Scientist: The target is a DUF4240 domain-containing protein from Paenibacillus, with this sequence: MNQNKFWFFIERELPEITEDLKHSLNLPDYYSDYEDTWEWCESVARDQNGTDCYFDIAREHNWKHGKYECPVIFILKNFPSNIEELGNRIMQKLKVSVYYGHVTYEDFSKYTYNIINSWSYK

The starting design is a 67-residue minibinder: GKSKAEQIEEALRAFRSAMMHPSREAIVIIKGGGNSPEDKQQLKDIFELMAKFEEELVERVIKILNQ

The predicted pose of the binder on its target:
């Protein structure tokens, strides 16, 4: 169970971040929602031919630490650009370090983020 | 310390929050196509993880009740 994703830490509101990424990466239209302690922006339904990018951008509002100490998690499916280019674009646009990899779960209270690639913002 | 009820409530909150991780992953696969053998295997793994989280919750609640 290793769906790869980007993540980063940023002190900005999720809809503002998503709008910036939509412009920079030419993402489809999206809507915002929330449930329990999670907020997200996800793309509207794919068209019938299945060629459009689908994405989800989500952040947990950790009830002990607040939302800015939780990573924004960005998942893409069917996006045409390679991972190196995407990571660089995200890092440059948002002016934060960006990580790419997957999450493994020891139990529901403990997650480990496994880094495959990273882009450091200077 | 914390009462049994408080401990159980904290476990439930952690469980609900943790469930969102595999839920978001599954939704992306389902809405993003979901038909390749790799997609189907990832969905199976995700739902197996969610079942493991539920089993873990039961175990924690039983342990708290038996304190």
């Amino acid at each position: 169970m290793n769906q790869n994703k980007f993540w980063f830490f940023i002190e900005r509101e999720l809809p503002e971040i998503t709008e910036d990424l939509k412009h920079s990466l030419n993402l489809p239209d999206y809507y915002s929602d929330y449930e329990d302690t999670w907020e997200w922006c996800e793309s509207v339904a794919r068209d019938q031919n299945g060629t459009d990018c689908y994405f989800d951008i989500a952040r947990e509002h950790n009830w002990k630490h607040g939302k800015y100490e939780c990573p924004v998690i960005f998942i893409l499916k069917n996006f045409p650009s390679n991972i190196e280019e995407l990571g660089n674009r995200i890092m440059q646009k948002l002016k934060v370090s960006v990580y790419y990899g997957h999450v493994t779960y020891e139990d529901f209270s403990k997650y480990t983020y496994n880094i495959i690639n990273s882009w450091s913002y200077k | 310390g914390k009462s049994k009820a408080e401990q159980i409530e904290e476990a439930l909150r952690a469980f609900r929050s943790a469930m969102m991780h595999p839920s978001r992953e599954a939704i992306v696969i389902i809405k993003g196509g979901g038909n390749s053998p790799e997609d189907k295997q990832q969905l199976k793994d995700i739902f197996e993880l969610m079942a493991k989280f539920e089993e873990e919750l039961v175990e924690r609640v039983i342990k708290i009740l038996n304190q």

Where does it sit?

Colleague: Its first helix crosses the target's strands, meeting the aromatic Trp38, Trp40 and Tyr54 and the acidic Glu42, Asp56 and Glu60. Its second runs past target Tyr105 and Asp107, and both close around Phe108 on a target loop. All structures and binding outcomes here are computed predictions, not measurements. Each step edits the parent, meaning the best design so far.

Scientist: Might His21Arg be expected to bind the target more poorly?

Colleague: No, it is predicted to bind better, and becomes the parent. In the first helix, histidine rests against target Trp38, Tyr105 and Tyr111. Arginine stays against Trp38 and Tyr111, reaches Val103 and hydrogen-bonds to Tyr105. A longer side chain with a polar tip seems to suit this aromatic patch.

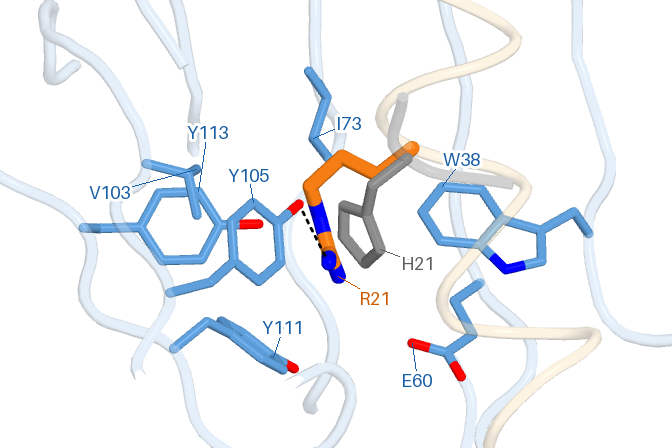
His21Arg near target Trp38, Tyr105 and Tyr111, with the old side chain gray, the new one orange and target residues blue. These views use one predicted model apiece and draw its polar contacts as dashes; only those that persist from model to model count as bonds in the text.

Scientist: Rate Pro22Ser + Phe53Gly + Leu57Val as a change to binding.

Colleague: Very harmful, the prediction says. Binder Phe53 lies against target Tyr105 and Phe108, whereas glycine only grazes Phe108. Valine at 57 still meets that ring, and serine at 22 loses proline's faint touch on Tyr105. Removing the large aromatic side chain is a plausible cause, though the edits aren't separated.

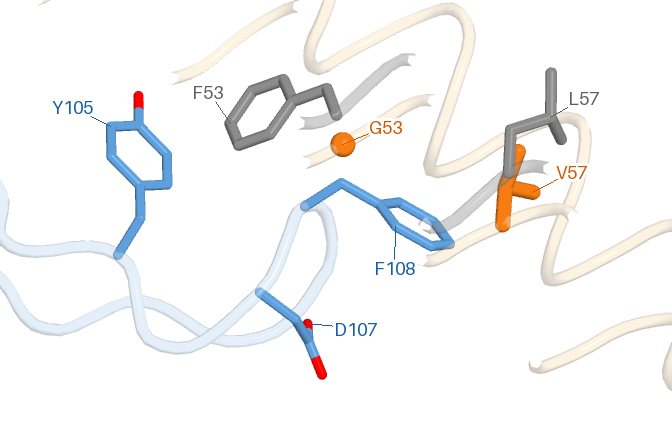
Phe53Gly and Leu57Val beside target Tyr105, Asp107 and Phe108.

Scientist: Evaluate Ser17Phe + Arg24Val + Lys52Leu: better binder, worse or equivalent?

Colleague: A far worse binder, as modelled. Binder Arg24 lies on target Trp40 and forms salt bridges with Glu42 and Asp56, which a short, uncharged valine cannot replace. Phenylalanine at 17 gives up serine's hydrogen bonds to target Thr37, Trp38 and Glu60, while leucine at 52 loses a marginal contact with Glu106.

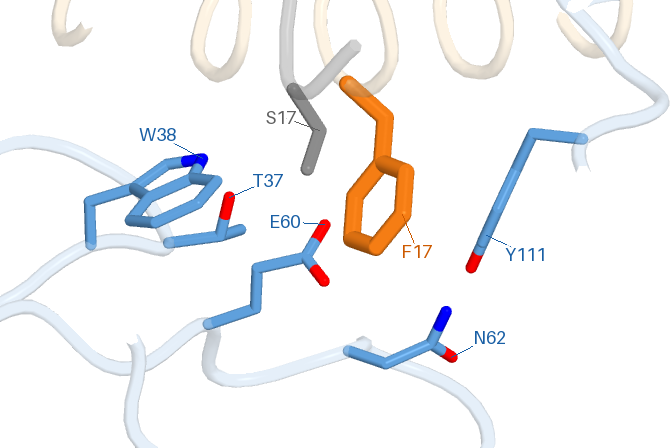
Ser17Phe among target Thr37, Trp38, Glu60 and Asn62.

Scientist: With Gly32Ala, does the binder become less sticky?

Colleague: No, it is predicted to be about equally sticky, so the parent stays. Glycine's backbone hydrogen bond to target Asn78 gives way to alanine contacts with Tyr54 and Lys77, apparently an even trade.

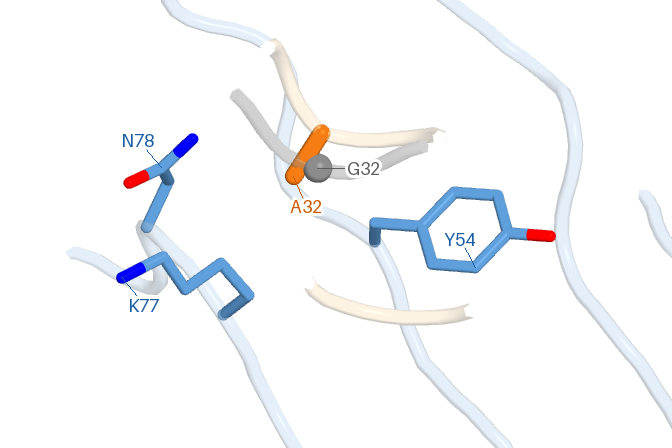
Gly32Ala near target Tyr54, Lys77 and Asn78.

Scientist: Might Phe15Asn + Arg24Pro + Lys31Arg bind more poorly?

Colleague: Yes, far poorer binding is expected. The variant cannot be placed reliably, so its contacts are unknown. In the parent, binder Phe15 touches target Phe108, and binder Arg24 and Lys31 both pair with target Glu42. Proline removes a charge and may distort the first helix, but its share of the loss is uncertain.

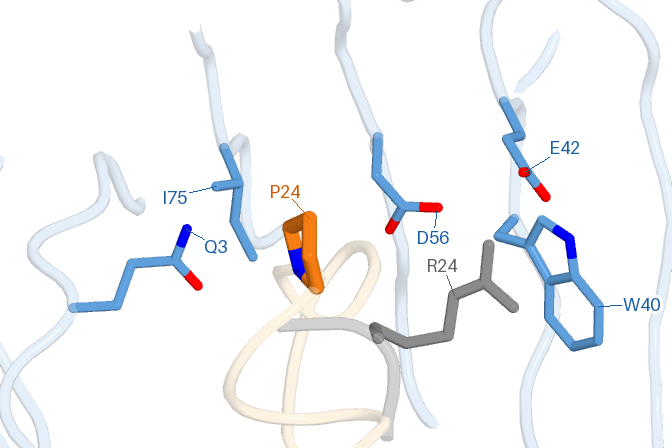
Arg24Pro laid onto the parent's pose, near target Trp40, Glu42 and Asp56.

Scientist: How would you rate Glu38Lys + Lys52Arg + Glu55Lys?

Colleague: Beneficial by prediction, and all three second-helix edits carry forward. Lysine at 52 only brushes target Glu106, while arginine hydrogen-bonds to the backbone of Tyr105. Binder Arg21 and Gln42 also gain hydrogen bonds to target Tyr113 and Gln3, respectively. Positions 38 and 55 make no lasting contact before or after, though their added positive charge may suit this acidic target.

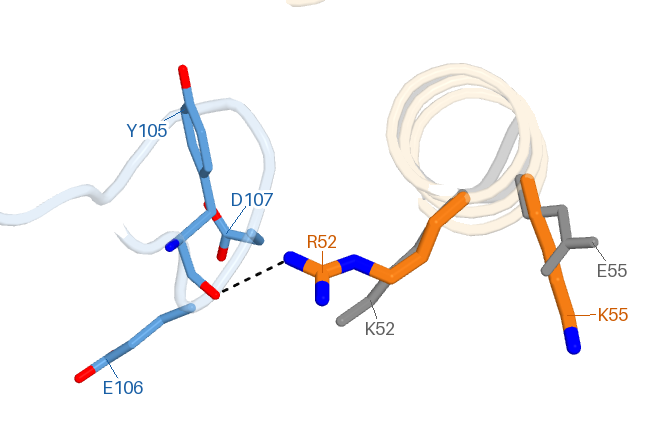
Lys52Arg and Glu55Lys with target Tyr105, Glu106 and Asp107.

Scientist: Is Met20Leu + Asp45Ile + Glu56Asn better, worse or equivalent?

Colleague: Far worse in predicted binding. Methionine at 20 spans target Trp38 and Trp40, while leucine meets Glu35 and Trp38. Asparagine at 56 loses glutamate's hydrogen bond to the backbone of target Phe108, perhaps because it is shorter. Position 45 touches target Met1 either way. No single edit can be blamed.

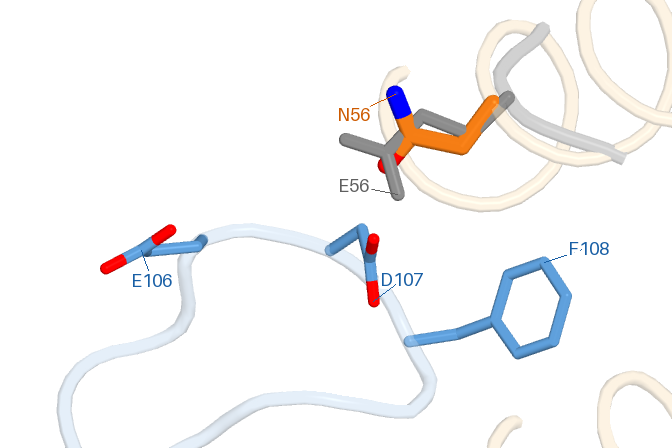
Glu56Asn beside target Glu106, Asp107 and Phe108.

Scientist: Does Phe15Tyr + Arg16Val + Lys31Met make the binder less sticky?

Colleague: No, modelled binding is similar, and the parent is kept. Tyrosine at 15 retains contact with target Phe108. Positions 16 and 31 lose their salt bridges to target Asp36 and Glu42, but valine still touches Asp36, and methionine lies against Ala45 and Tyr54. Those two bridges look replaceable.

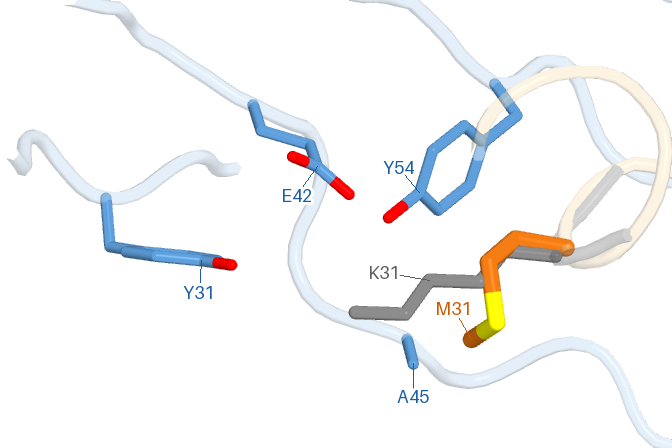
Lys31Met near target Glu42, Ala45 and Tyr54.

Scientist: Should we expect poorer binding from Arg21His + Gly34Leu + Arg52Lys?

Colleague: Yes, much poorer binding is predicted. Histidine at 21 keeps only target Trp38, losing Ile73, Val103, Tyr111 and the hydrogen bonds to Tyr105 and Tyr113. Lysine at 52 bonds to the target backbone at Glu106 instead of Tyr105, and leucine in the binder's loop loses glycine's slight touch on target Lys77. The loss fits the earlier benefit of Arg21, though the other edits may contribute.

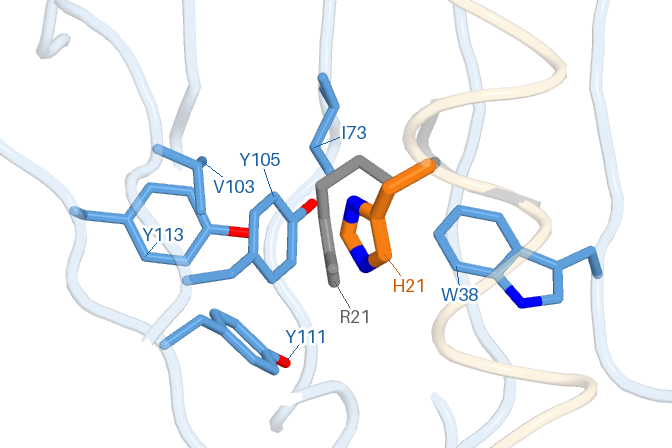
Arg21His among target Trp38, Tyr105, Tyr111 and Tyr113.

Scientist: Rate Arg16Lys for its effect on binding.

Colleague: Most likely neutral, going by the prediction, so it isn't adopted. Arginine's salt bridge with target Asp36 fades to a glancing contact, again suggesting that little depends on it.

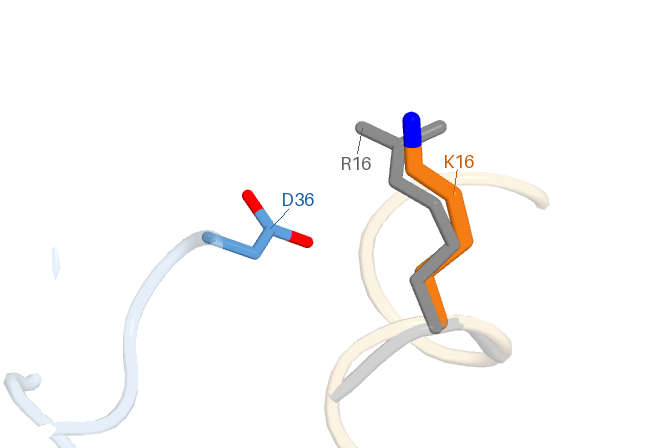
Arg16Lys beside target Asp36.

Scientist: Evaluate Glu25Lys + Arg52Asn + Arg60Tyr: better, worse or equivalent?

Colleague: A far worse predicted binder, with no trustworthy placement to inspect. In the parent, binder Glu25 pairs with target Lys5, binder Arg52 bonds to target Tyr105, and binder Arg60 pairs with target Asp107. All three links are at risk, and lysine at 25 could repel its former partner.

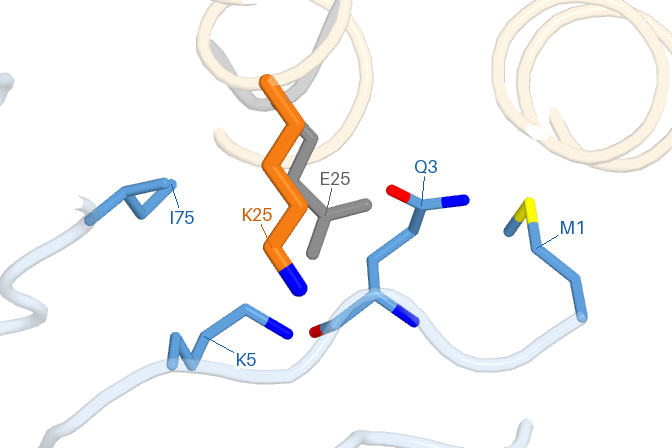
Glu25Lys laid onto the parent's pose, near target Gln3 and Lys5.

Scientist: With Arg24Lys + Leu49Ser + Arg60Gly, is the binder less sticky?

Colleague: Yes, it is expected to be far less sticky, and again its position is unresolved. Lysine preserves the charge at 24, but serine replaces a leucine that covers target Tyr105, and glycine removes the side chain reaching target Asp107, Phe108 and Ser109. Several losses may add up.

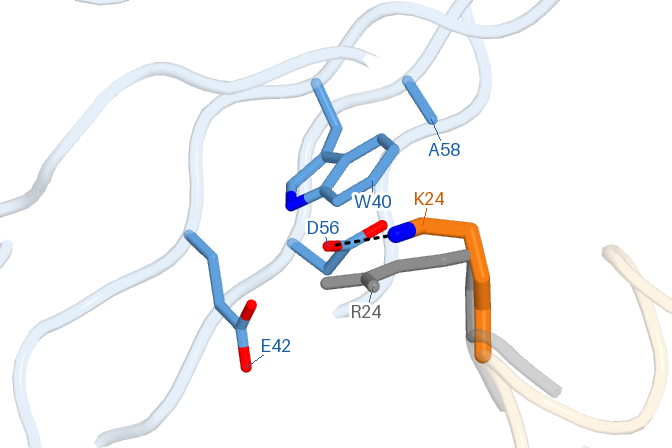
Arg24Lys with target Trp40, Glu42 and Asp56.

Scientist: Might Arg16Lys + Pro22Ala + Leu57Phe bind more poorly?

Colleague: No, better binding is predicted, and this becomes the parent. Lysine at 16 keeps the bridge to target Asp36 here. Phenylalanine at 57 meets target Phe108, as leucine does, and alanine at 22 makes no stable contact. Elsewhere, binder Arg21 gains a salt bridge to target Glu60, while binder Ser17 and Met20 lose links to target Trp38 and Trp40, respectively. Since Arg16Lys alone looks neutral, ring-to-ring contact or a more regular helix without proline may explain the gain.

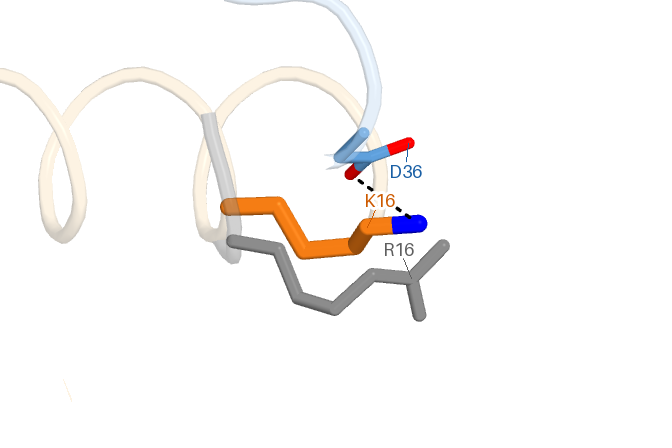
Arg16Lys, one of this step's edits, with target Asp36.

Scientist: How does Ile46Leu rate?

Colleague: Neutral, as computed, so isoleucine stays. Neither side chain holds a contact with the target, and their similar size and hydrophobicity probably leave the second helix undisturbed.

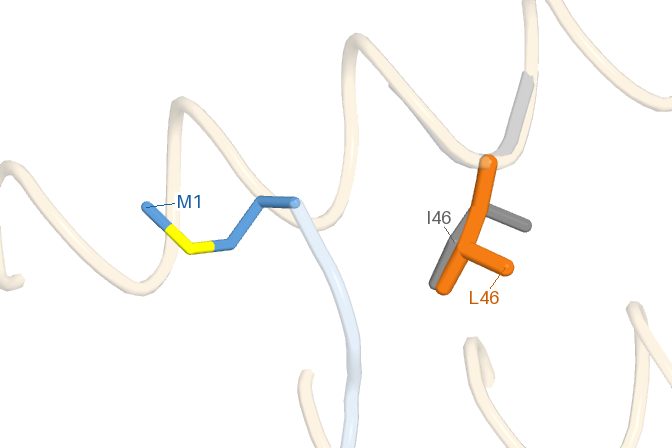
Ile46Leu with target Met1.

Scientist: Is Arg60Gln a better binder, worse or equivalent?

Colleague: Worse, by prediction. Glutamine still lies against target Phe108 but loses the salt bridge to Asp107 and the hydrogen bond to Ser109. Because this edit comes alone, it is good evidence that arginine's charged tip matters here.

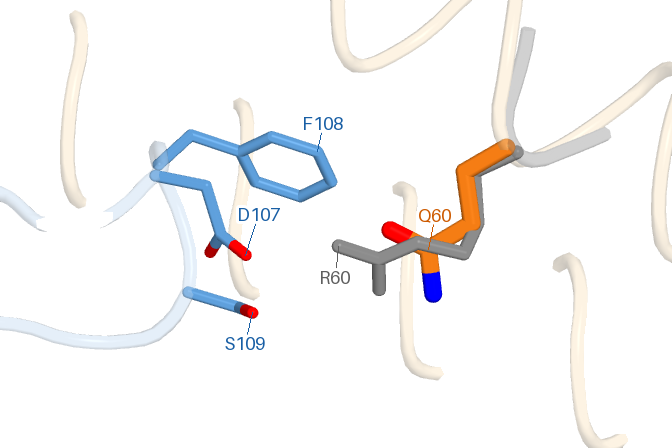
Arg60Gln beside target Asp107, Phe108 and Ser109.

Scientist: Does Lys16His leave the binder less sticky?

Colleague: No, about equally sticky in the prediction, and the parent stands. Histidine only skims target Asp36, and binder Met20 loses contact with target Glu35. Position 16 again appears tolerant.

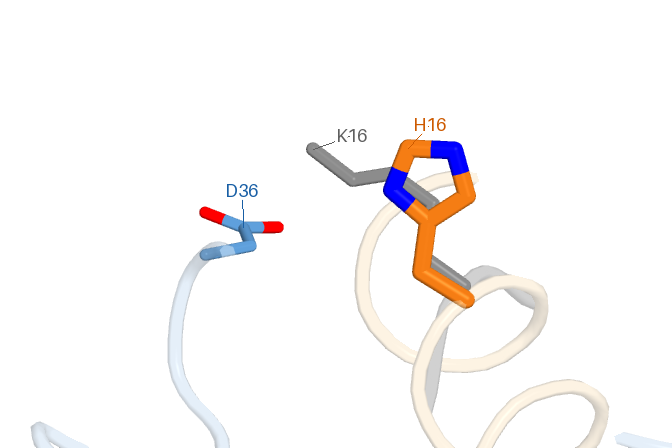
Lys16His near target Asp36.

Scientist: Might Arg52Lys weaken binding?

Colleague: No, similar binding is expected, and arginine stays. The hydrogen bond moves along the target backbone from Tyr105 to Glu106. Either residue seems adequate, which cautions against crediting Lys52Arg alone for the earlier gain.

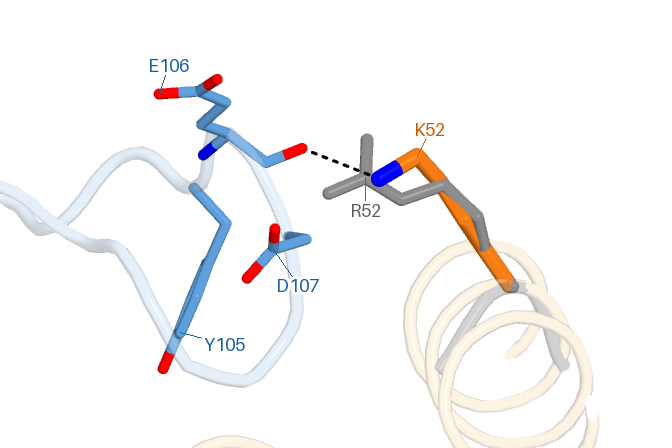
Arg52Lys beside target Tyr105, Glu106 and Asp107.

Scientist: Rate Phe15Arg + Arg24Lys + Arg60Thr.

Colleague: Harmful to predicted binding. Lysine at 24 keeps the bridge to target Asp56 but loses the one to Glu42. Threonine at 60 loses target Asp107 and Ser109, as glutamine does. Positions 15 and 60 both still touch target Phe108, so the missing polar links are a plausible explanation.

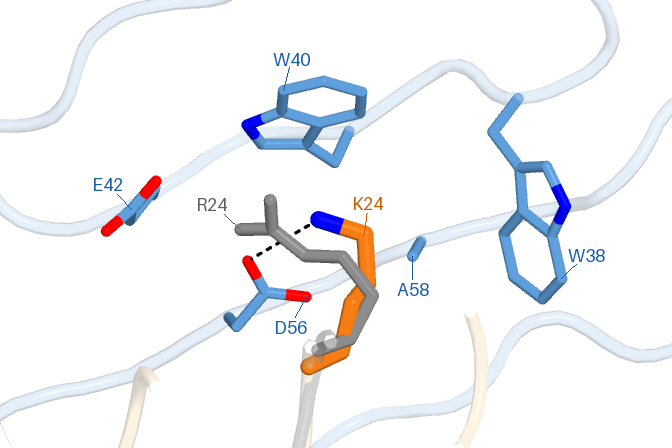
Arg24Lys among target Trp38, Trp40, Glu42 and Asp56.

Scientist: Which design is best overall?

Colleague: The one carrying Arg16Lys + His21Arg + Pro22Ala + Glu38Lys + Lys52Arg + Glu55Lys + Leu57Phe. It is predicted to bind far better than the start, with a confidently modelled interface: GKSKAEQIEEALRAFKSAMMRASREAIVIIKGGGNSPKDKQQLKDIFELMARFEKEFVERVIKILNQ

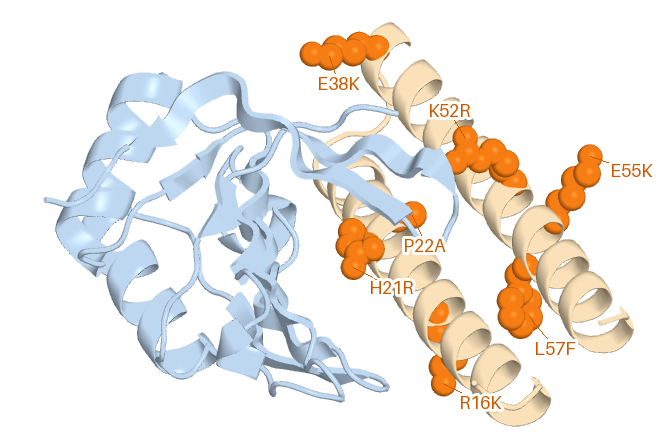
The final complex, with the target pale blue, the binder pale orange and side chains that differ from the start as orange spheres.

Scientist: What does this target want from a binder?

Colleague: The predictions favor arginine where the target mixes aromatic rings with acids. Single edits support binder Arg21, by target Trp38, Tyr105 and Glu60, and binder Arg60, by target Asp107. Binder Arg24, bridging target Glu42 and Asp56, also looks valuable, though it changes only alongside other edits.

They also favor surrounding target Phe108 with bulky side chains, here binder Phe15, Phe53 and Phe57, and keeping the polar links of binder Ser17, Glu25 and Glu56, again on evidence from combined edits. Binder position 16 is permissive, and 52 accepts lysine or arginine. The predictions argue against shortening the key arginines, stripping hydrophobic cover from target Tyr105 and Phe108, or putting proline in the middle of the first helix.